A minibinder against a CZB domain-containing protein from Aquaspirillaceae

A glutamine on one of the target's helices marked the site, forming hydrogen bonds with both the backbone of a binder strand and a side chain from a binder helix. The target was a CZB domain-containing protein from Aquaspirillaceae, possibly a single domain of it, and the binder was a 90-residue miniprotein. All structures and changes in binding described here were computed, and none was measured.

Target sequence: MATAISNAARGSFLDVVKLDHFAFKLEIYKAFIGMKQPEPDGISDHHNCRLGKWFYEGRGAQECIDSNVFRQLENPHQTVHQKGREAMQALVDGDMNLARQALDAMEEASLRVNDLLAQLAAERCMKEYPHQKKPQ

Starting design: SNKSVLYLEAKREVSDDELDEAVERARAFFRKNAPRYAVGVRPEFLAELGLPDRIRVSFLNMEREKGMRLLRQFIRENGLEGTLRLVVEN

Folding the sequences together gives this model.
Amino acid sequence: MATAISNAARGSFLDVVKLDHFAFKLEIYKAFIGMKQPEPDGISDHHNCRLGKWFYEGRGAQECIDSNVFRQLENPHQTVHQKGREAMQALVDGDMNLARQALDAMEEASLRVNDLLAQLAAERCMKEYPHQKKPQ
Amino acid sequence: SNKSVLYLEAKREVSDDELDEAVERARAFFRKNAPRYAVGVRPEFLAELGLPDRIRVSFLNMEREKGMRLLRQFIRENGLEGTLRLVVEN
Repeated sequence: MATAISNAARGSFLDVVKLDHFAFKLEIYKAFIGMKQPEPDGISDHHNCRLGKWFYEGRGAQECIDSNVFRQLENPHQTVHQKGREAMQALVDGDMNLARQALDAMEEASLRVNDLLAQLAAERCMKEYPHQKKPQ
Repeated sequence: SNKSVLYLEAKREVSDDELDEAVERARAFFRKNAPRYAVGVRPEFLAELGLPDRIRVSFLNMEREKGMRLLRQFIRENGLEGTLRLVVEN
């Protein structure tokens, strides 16, 4: 019971991260269709989003760094944020071809991130770890 | 993504609490001195097997020499030269 509840809560974190990145992309699409001005400086670095904070500052590195799935996540996650910023900058510059190319690259990386997050949800490091310390 | 692993091995018998404290200090050290790197720090309690306890430090995408320099700095800044030694495994 407690293990199943803890695993469900960790799965919900990954779902929240997927929603965060959907919201991130939505702000870029709003600029693309003229609903807001493009602001490249407002696009976060991949270290500063919820996934990034978990990955670098939180429990991710402490609990999952041995997982190949965890380690594969860094590059496409960085690419999502980098290409999102590039798309915004290209919109500011009036270069619609570059903006569309950056957006396409961002979406490809976003699909990879979502696929890796789905795989990560099944990793042992995302399950509740039984207490293995010496009894005292 | 490249993972490297380095160990800080106990030079003397240490309590579990003392090792856990050193782990927490190392985690804080890397958050301060290498905030853009994923660094995992874990205790390994090996004394029951007749082996020195140690701290396993895993670095993602950090050059091994840089990781070694940071760990030497950690030991020095925390006065741990009599307690821990950096071990390089092949």

That glutamine, Gln62, met the binder's Arg27, Val39 and Val41. Nearby, the target's Asp66 formed salt bridges with the binder's Lys3, Arg42 and Arg56, while its Phe55, Tyr56 and Ile65 offered nonpolar surface. The site also took in Asp45 and His47 on a target loop, and Arg71 and Glu74 on a helix. Each trial was made from the best design so far and compared with it.

The first trial was Ser58→Tyr, in the binder's third strand, where the serine rested against the target's Ile65. The mutation was predicted to be strongly deleterious. The variant could not be placed reliably on the target, which suggested that a phenol ring was too large for the space.

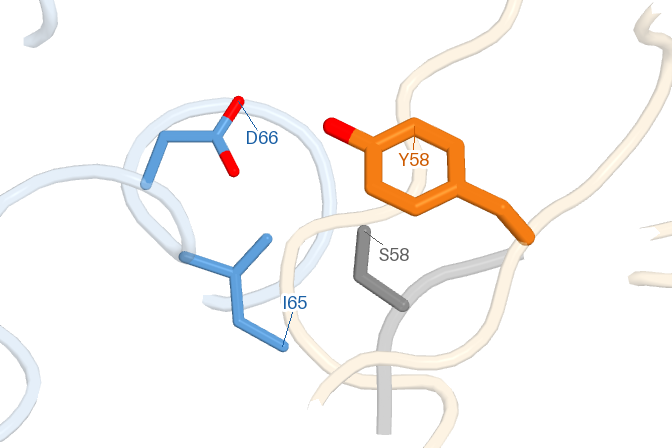
Ser58→Tyr laid onto the earlier pose near target Ile65 and Asp66, with the old side chain gray, the new one orange and the target residues blue. Throughout, dashed lines are the polar contacts of just the one model drawn; the text counts only contacts that most of the models share.

Val41→Ile altered a second-strand residue whose backbone was hydrogen-bonded to the target's Gln62. The variant was superior by the score and became the best design so far. Isoleucine kept the same bond and added no contact, so the interface did not explain the gain. Both residues are β-branched and suit a strand, and the extra carbon may have improved packing within the binder.

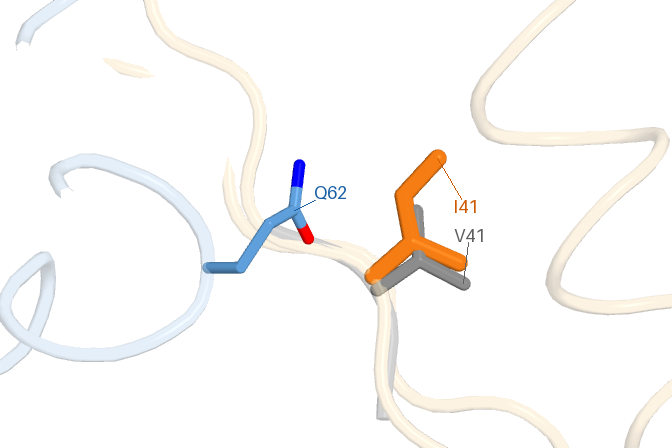
Val41→Ile beside target Gln62.

In this design the binder's loop residue Phe45 lay against the target's Lys134, and the next trial was Phe45→Asp. It was predicted to be neutral and was not kept. The aspartate found no lasting partner despite the lysine's opposite charge, and the lost aromatic contact had apparently been worth little.

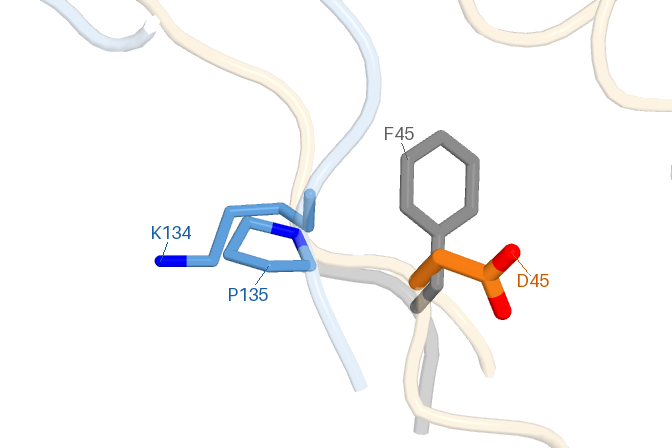
Phe45→Asp with target Lys134 and Pro135.

Arg36→Val + Val39→Leu changed a loop and the strand that followed it. Arg36 had leaned on the target's His47 and bonded to it through the backbone, while the backbone of Val39 had bonded to Gln62. The calculation heavily disfavored the pair, and no dependable binding arrangement emerged. Either the loss of the arginine or the altered branching in the strand could have been responsible.

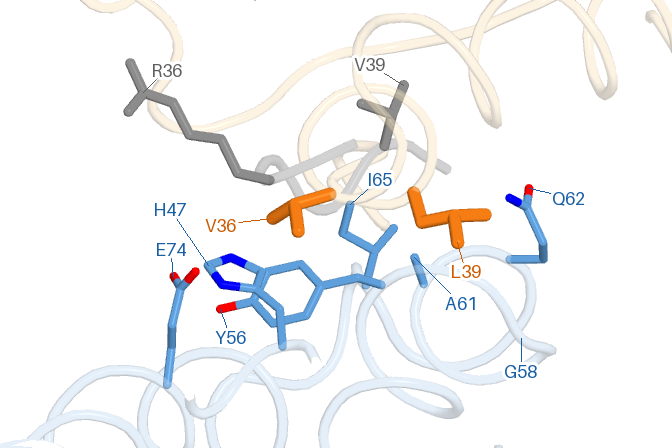
Arg36→Val + Val39→Leu laid onto the earlier pose among target His47, Tyr56, Gly58, Ala61, Gln62, Ile65 and Glu74.

Arg27→Pro + Phe45→Asp combined the earlier loop mutation with one in the binder's first helix, where Arg27 lay along the target's Gln62 and hydrogen-bonded to it. This combination was predicted to be very harmful, and the binder's placement became uncertain. Since Phe45→Asp alone had appeared harmless, proline was the likelier cause. It removed the arginine's bonding group and, lacking a backbone amide hydrogen, may also have broken the helix.

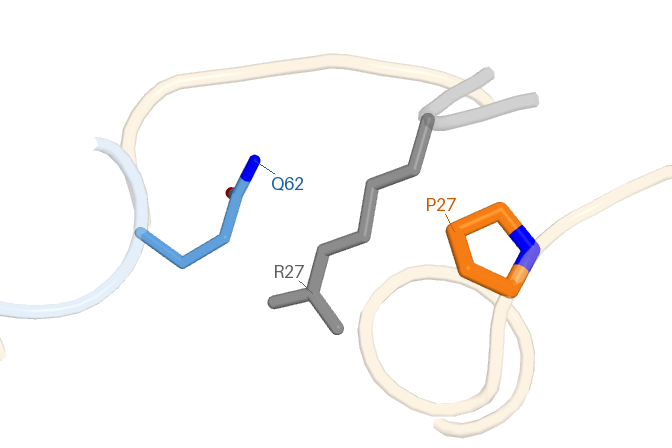
Arg27→Pro laid onto the earlier pose beside target Gln62.

Lys3→Tyr replaced a first-strand lysine that paired with the target's Asp66 but also lay against the positively charged Arg71. The mutation was predicted to be beneficial and was carried forward. Tyrosine hydrogen-bonded to Asp66 and stayed against Arg71. Elsewhere, the binder's Leu60 gained contact with the target's Glu74, and its Ser1 lost a bond to the Arg71 backbone. A neutral ring with a hydroxyl probably served both neighbors without the repulsion between like charges.

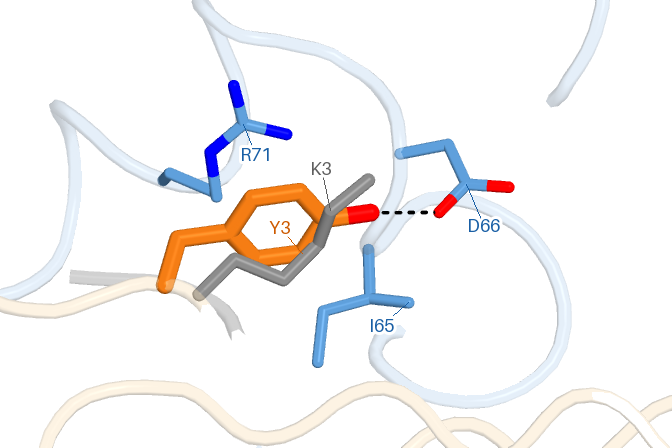
Lys3→Tyr with target Ile65, Asp66 and Arg71.

Next came Arg56→Lys + Ile75→Leu. Arg56, in the third strand, formed a salt bridge with the target's Asp66, whereas Ile75, in the second helix, had no persistent contact with the target. The calculation favored the pair, and both joined Tyr3 and Ile41 in the best design so far. Lys56 preserved the bridge, Leu75 stayed out of the interface, and the binder's Arg42 settled against the target's Gln62. Neither mutation was tried alone, so the gain could not be assigned to either.

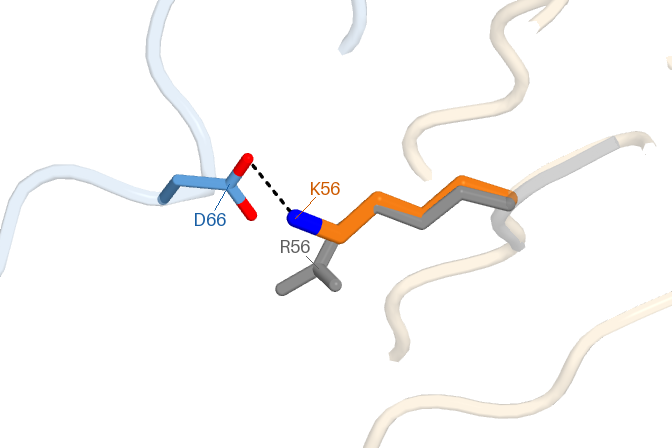
Arg56→Lys beside target Asp66.

Lys56→Tyr then exchanged this partner of the target's Asp66 for an aromatic residue. By the score, the result was far inferior. Tyrosine only grazed the aspartate, and the binder's Arg42 no longer rested on Gln62. Lysine and arginine had both formed the bridge, so the position seemed to need a positive charge.

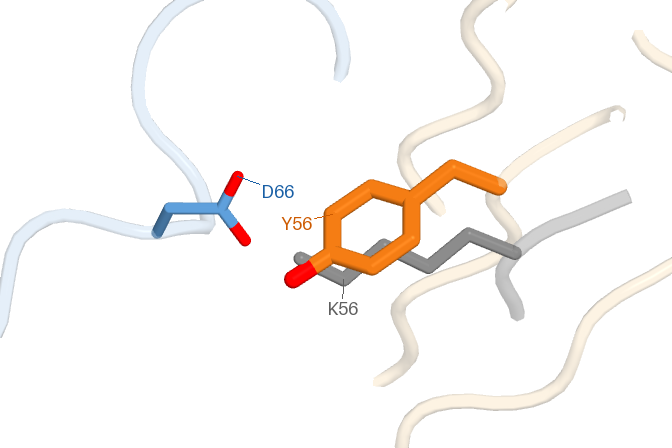
Lys56→Tyr beside target Asp66.

Arg27→Leu + Arg36→Glu replaced two binder arginines, the first bonded to the target's Gln62 and the second engaged with His47 and salt-bridged to Asp45. Together they were predicted to be strongly deleterious. Leu27 touched Gln62 without bonding to it, and Glu36 kept only the backbone bond to His47. A new bond from the binder's Arg31 to the backbone of the target's Glu57 did not compensate. Placing an acid near Asp45 plausibly added repulsion, although each mutation's share was unknown.

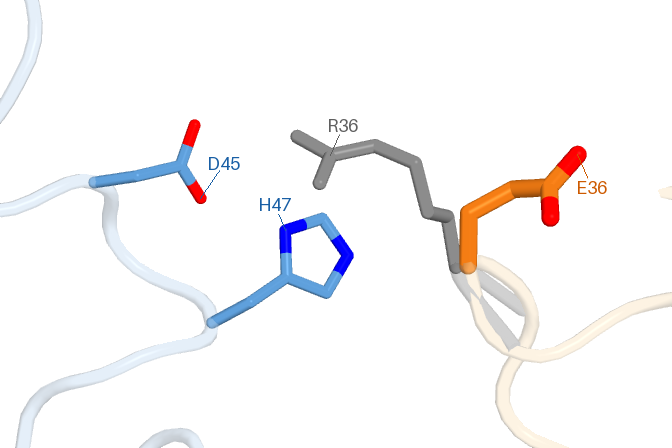
Arg36→Glu with target Asp45 and His47.

Tyr3→Thr shortened a side chain that by now lay against the target's Ile65 and Arg71 while bonding to Asp66. The calculation disfavored it. Threonine touched Arg71 and hydrogen-bonded to it but gave up Ile65 and Asp66, so a hydroxyl without the ring's reach appeared insufficient.

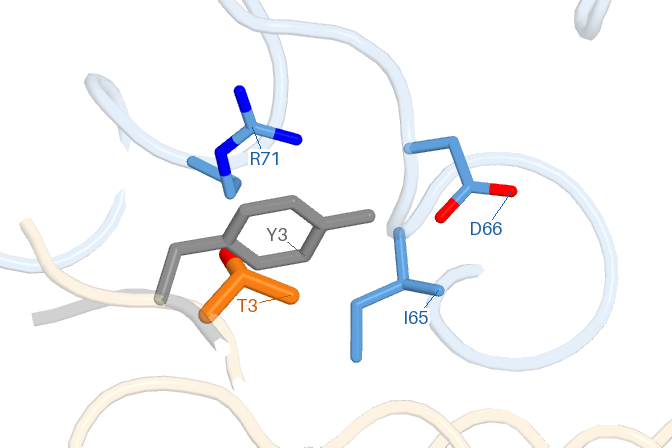
Tyr3→Thr with target Ile65, Asp66 and Arg71.

The binder's loop residue Ala38 nestled against the target's Phe55 and Tyr56. Its mutation, Ala38→Tyr, was predicted to be very harmful, and the modelled complex was no longer trustworthy. Although aromatic rings often pack well together, the methyl group had probably filled the available room.

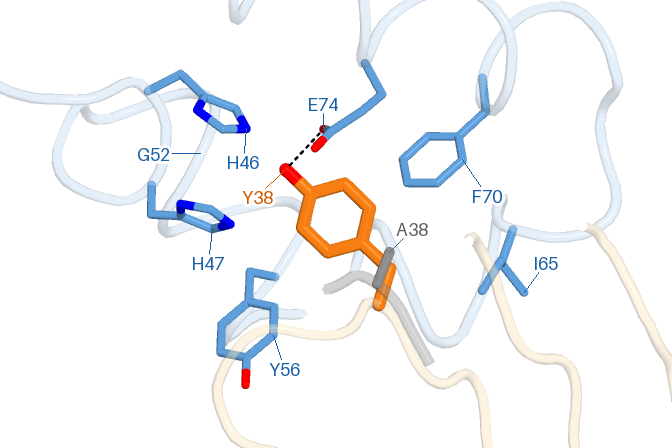
Ala38→Tyr laid onto the earlier pose among target His46, His47, Gly52, Tyr56, Ile65, Phe70 and Glu74.

Arg27→Asn put a shorter polar residue at the helix position that bonded to the target's Gln62. This variant was inferior by the score. Asparagine scarcely reached the glutamine, and the backbone bond from the binder's Val39 to Gln62 also disappeared. The long arginine may have helped to hold the glutamine in line with the strand.

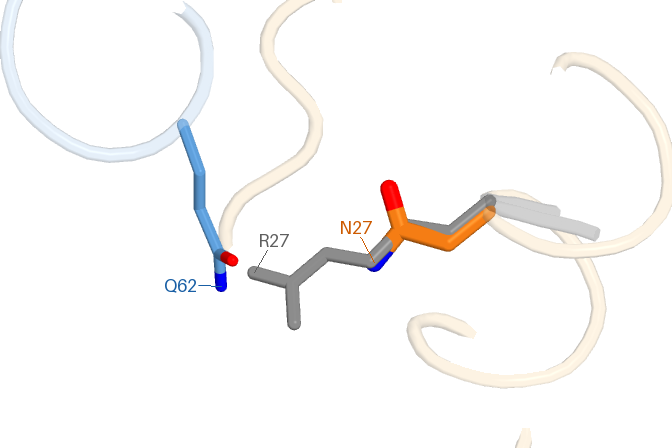
Arg27→Asn beside target Gln62.

Tyr3→Lys restored the original residue in place of the ring that spanned the target's Ile65, Asp66 and Arg71. The reversal was strongly disfavored by the calculation. The salt bridge to Asp66 returned, along with the like charge beside Arg71. The binder's Ser1 gained bonds to Glu74 and the Arg71 backbone, and its Leu60 traded Glu74 for Ile65, while its Arg42 lost packing with Gln62 and its Ser58 lost a bond to Asp66. This supported the inference that a salt bridge can cost more than it yields when a like charge is adjacent.

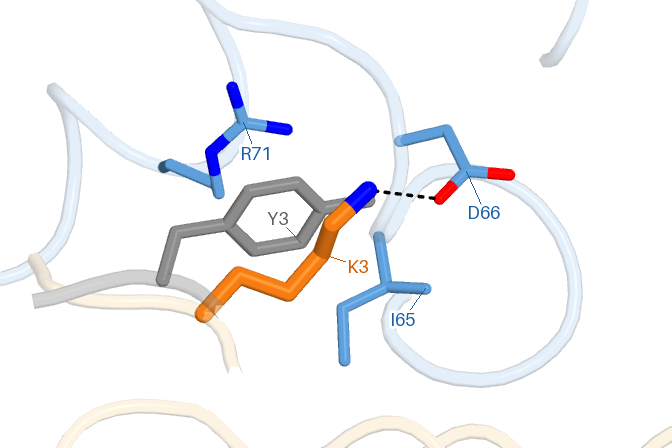
Tyr3→Lys with target Ile65, Asp66 and Arg71.

Arg42→Met changed a second-strand residue that lay on the target's Gln62 and paired with Asp66. It was predicted to be deleterious. Methionine preserved the packing but could not form the salt bridge, and the bond from the binder's Ser58 to Asp66 was lost too. The arginine's charge therefore seemed to matter in addition to its length.

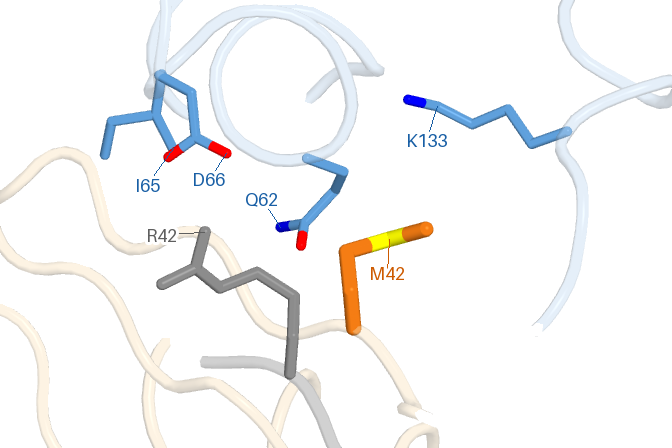
Arg42→Met with target Gln62, Ile65, Asp66 and Lys133.

In the same strand, Gly40→Ser added a side chain where glycine only brushed the target's Ala61, Gln62 and Ile65. The score placed the variant as inferior. Serine bonded to the Gln62 backbone and pressed against Gln62 and Ile65, but the binder lost the packing of Arg42 with Gln62 and the bond from Ser58 to Asp66. Even this small addition may have wedged the neighboring surfaces apart.

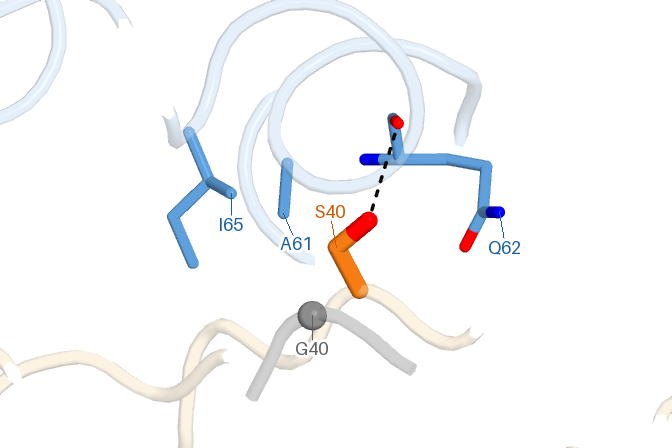
Gly40→Ser with target Ala61, Gln62 and Ile65.

Ser1→Trp enlarged the binder's amino-terminal residue, which now made only glancing contact with the target's Arg71. The mutation was predicted to be harmful. Tryptophan can stack on arginine, but here it found no stable place on the target. So little contact was lost that the reason for the decline remained unclear.

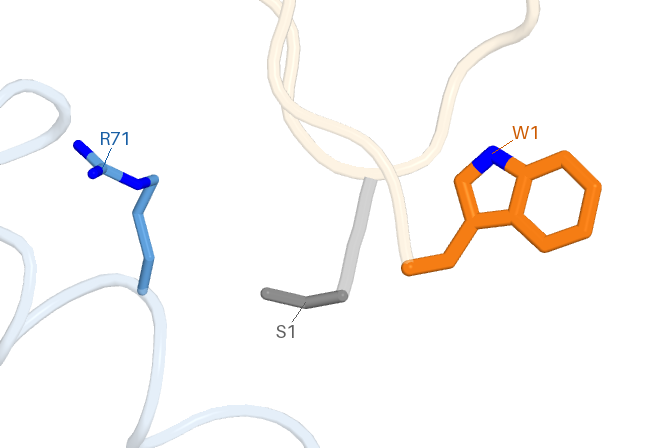
Ser1→Trp beside target Arg71.

Arg36→Ile placed a branched hydrocarbon at the loop position that engaged the target's Asp45 and His47. The calculation disfavored it by a wide margin. Isoleucine held no contact with the target, the binder shifted, and its Arg42 and Leu60 lost their packing with Gln62 and Glu74, respectively. Arg36 thus appeared to anchor the binder's orientation, which was consistent with the paired trials that had put valine or glutamate there.

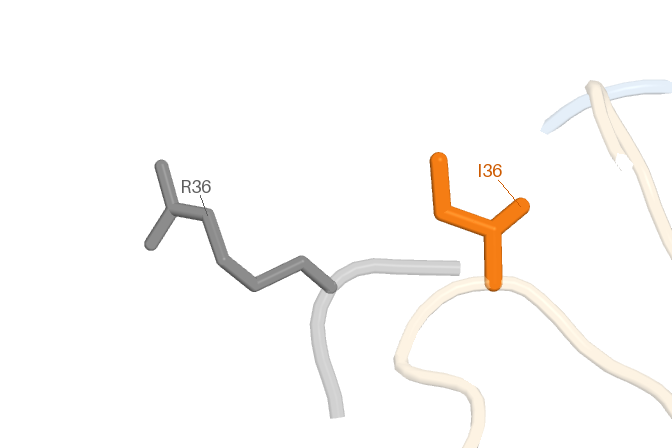
Arg36→Ile with the old binder laid onto the new pose and no target residue near enough to be drawn.

The best design overall carried Lys3→Tyr + Val41→Ile + Arg56→Lys + Ile75→Leu. It was far superior to the starting design by the score, and its interface was predicted with confidence.

Final design: SNYSVLYLEAKREVSDDELDEAVERARAFFRKNAPRYAVGIRPEFLAELGLPDRIKVSFLNMEREKGMRLLRQFLRENGLEGTLRLVVEN

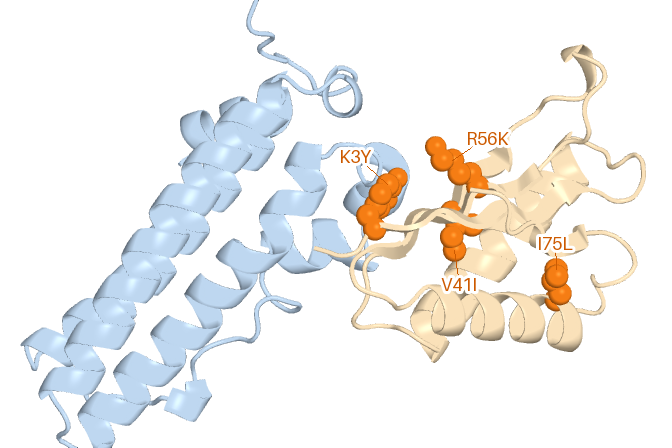
The whole final complex, with the target pale blue, the binder pale orange and the side chains that differ from the start shown as orange spheres.

The predictions favored a binder that met the target's Gln62 with the backbone of strand residues 39 and 41, preferably with isoleucine at 41, and with a long hydrogen-bonding arginine at 27. They favored arginine at 36 for the target's Asp45 and His47, and positive side chains at 42 and 56 for its Asp66. At binder position 3, between Asp66 and Arg71, neutral tyrosine was preferred to both lysine and threonine. The binder's Leu60 and Asn61 completed the modelled interface but were never varied.

Where the binder approached the target's Phe55, Tyr56 and Ile65, the predictions favored small residues, namely Ala38, Gly40 and Ser58. The changes to avoid were added bulk at those positions, tryptophan at the amino terminus, proline at helix position 27, a positive charge beside the target's Arg71, and loss of the positive charges at binder positions 36, 42 and 56.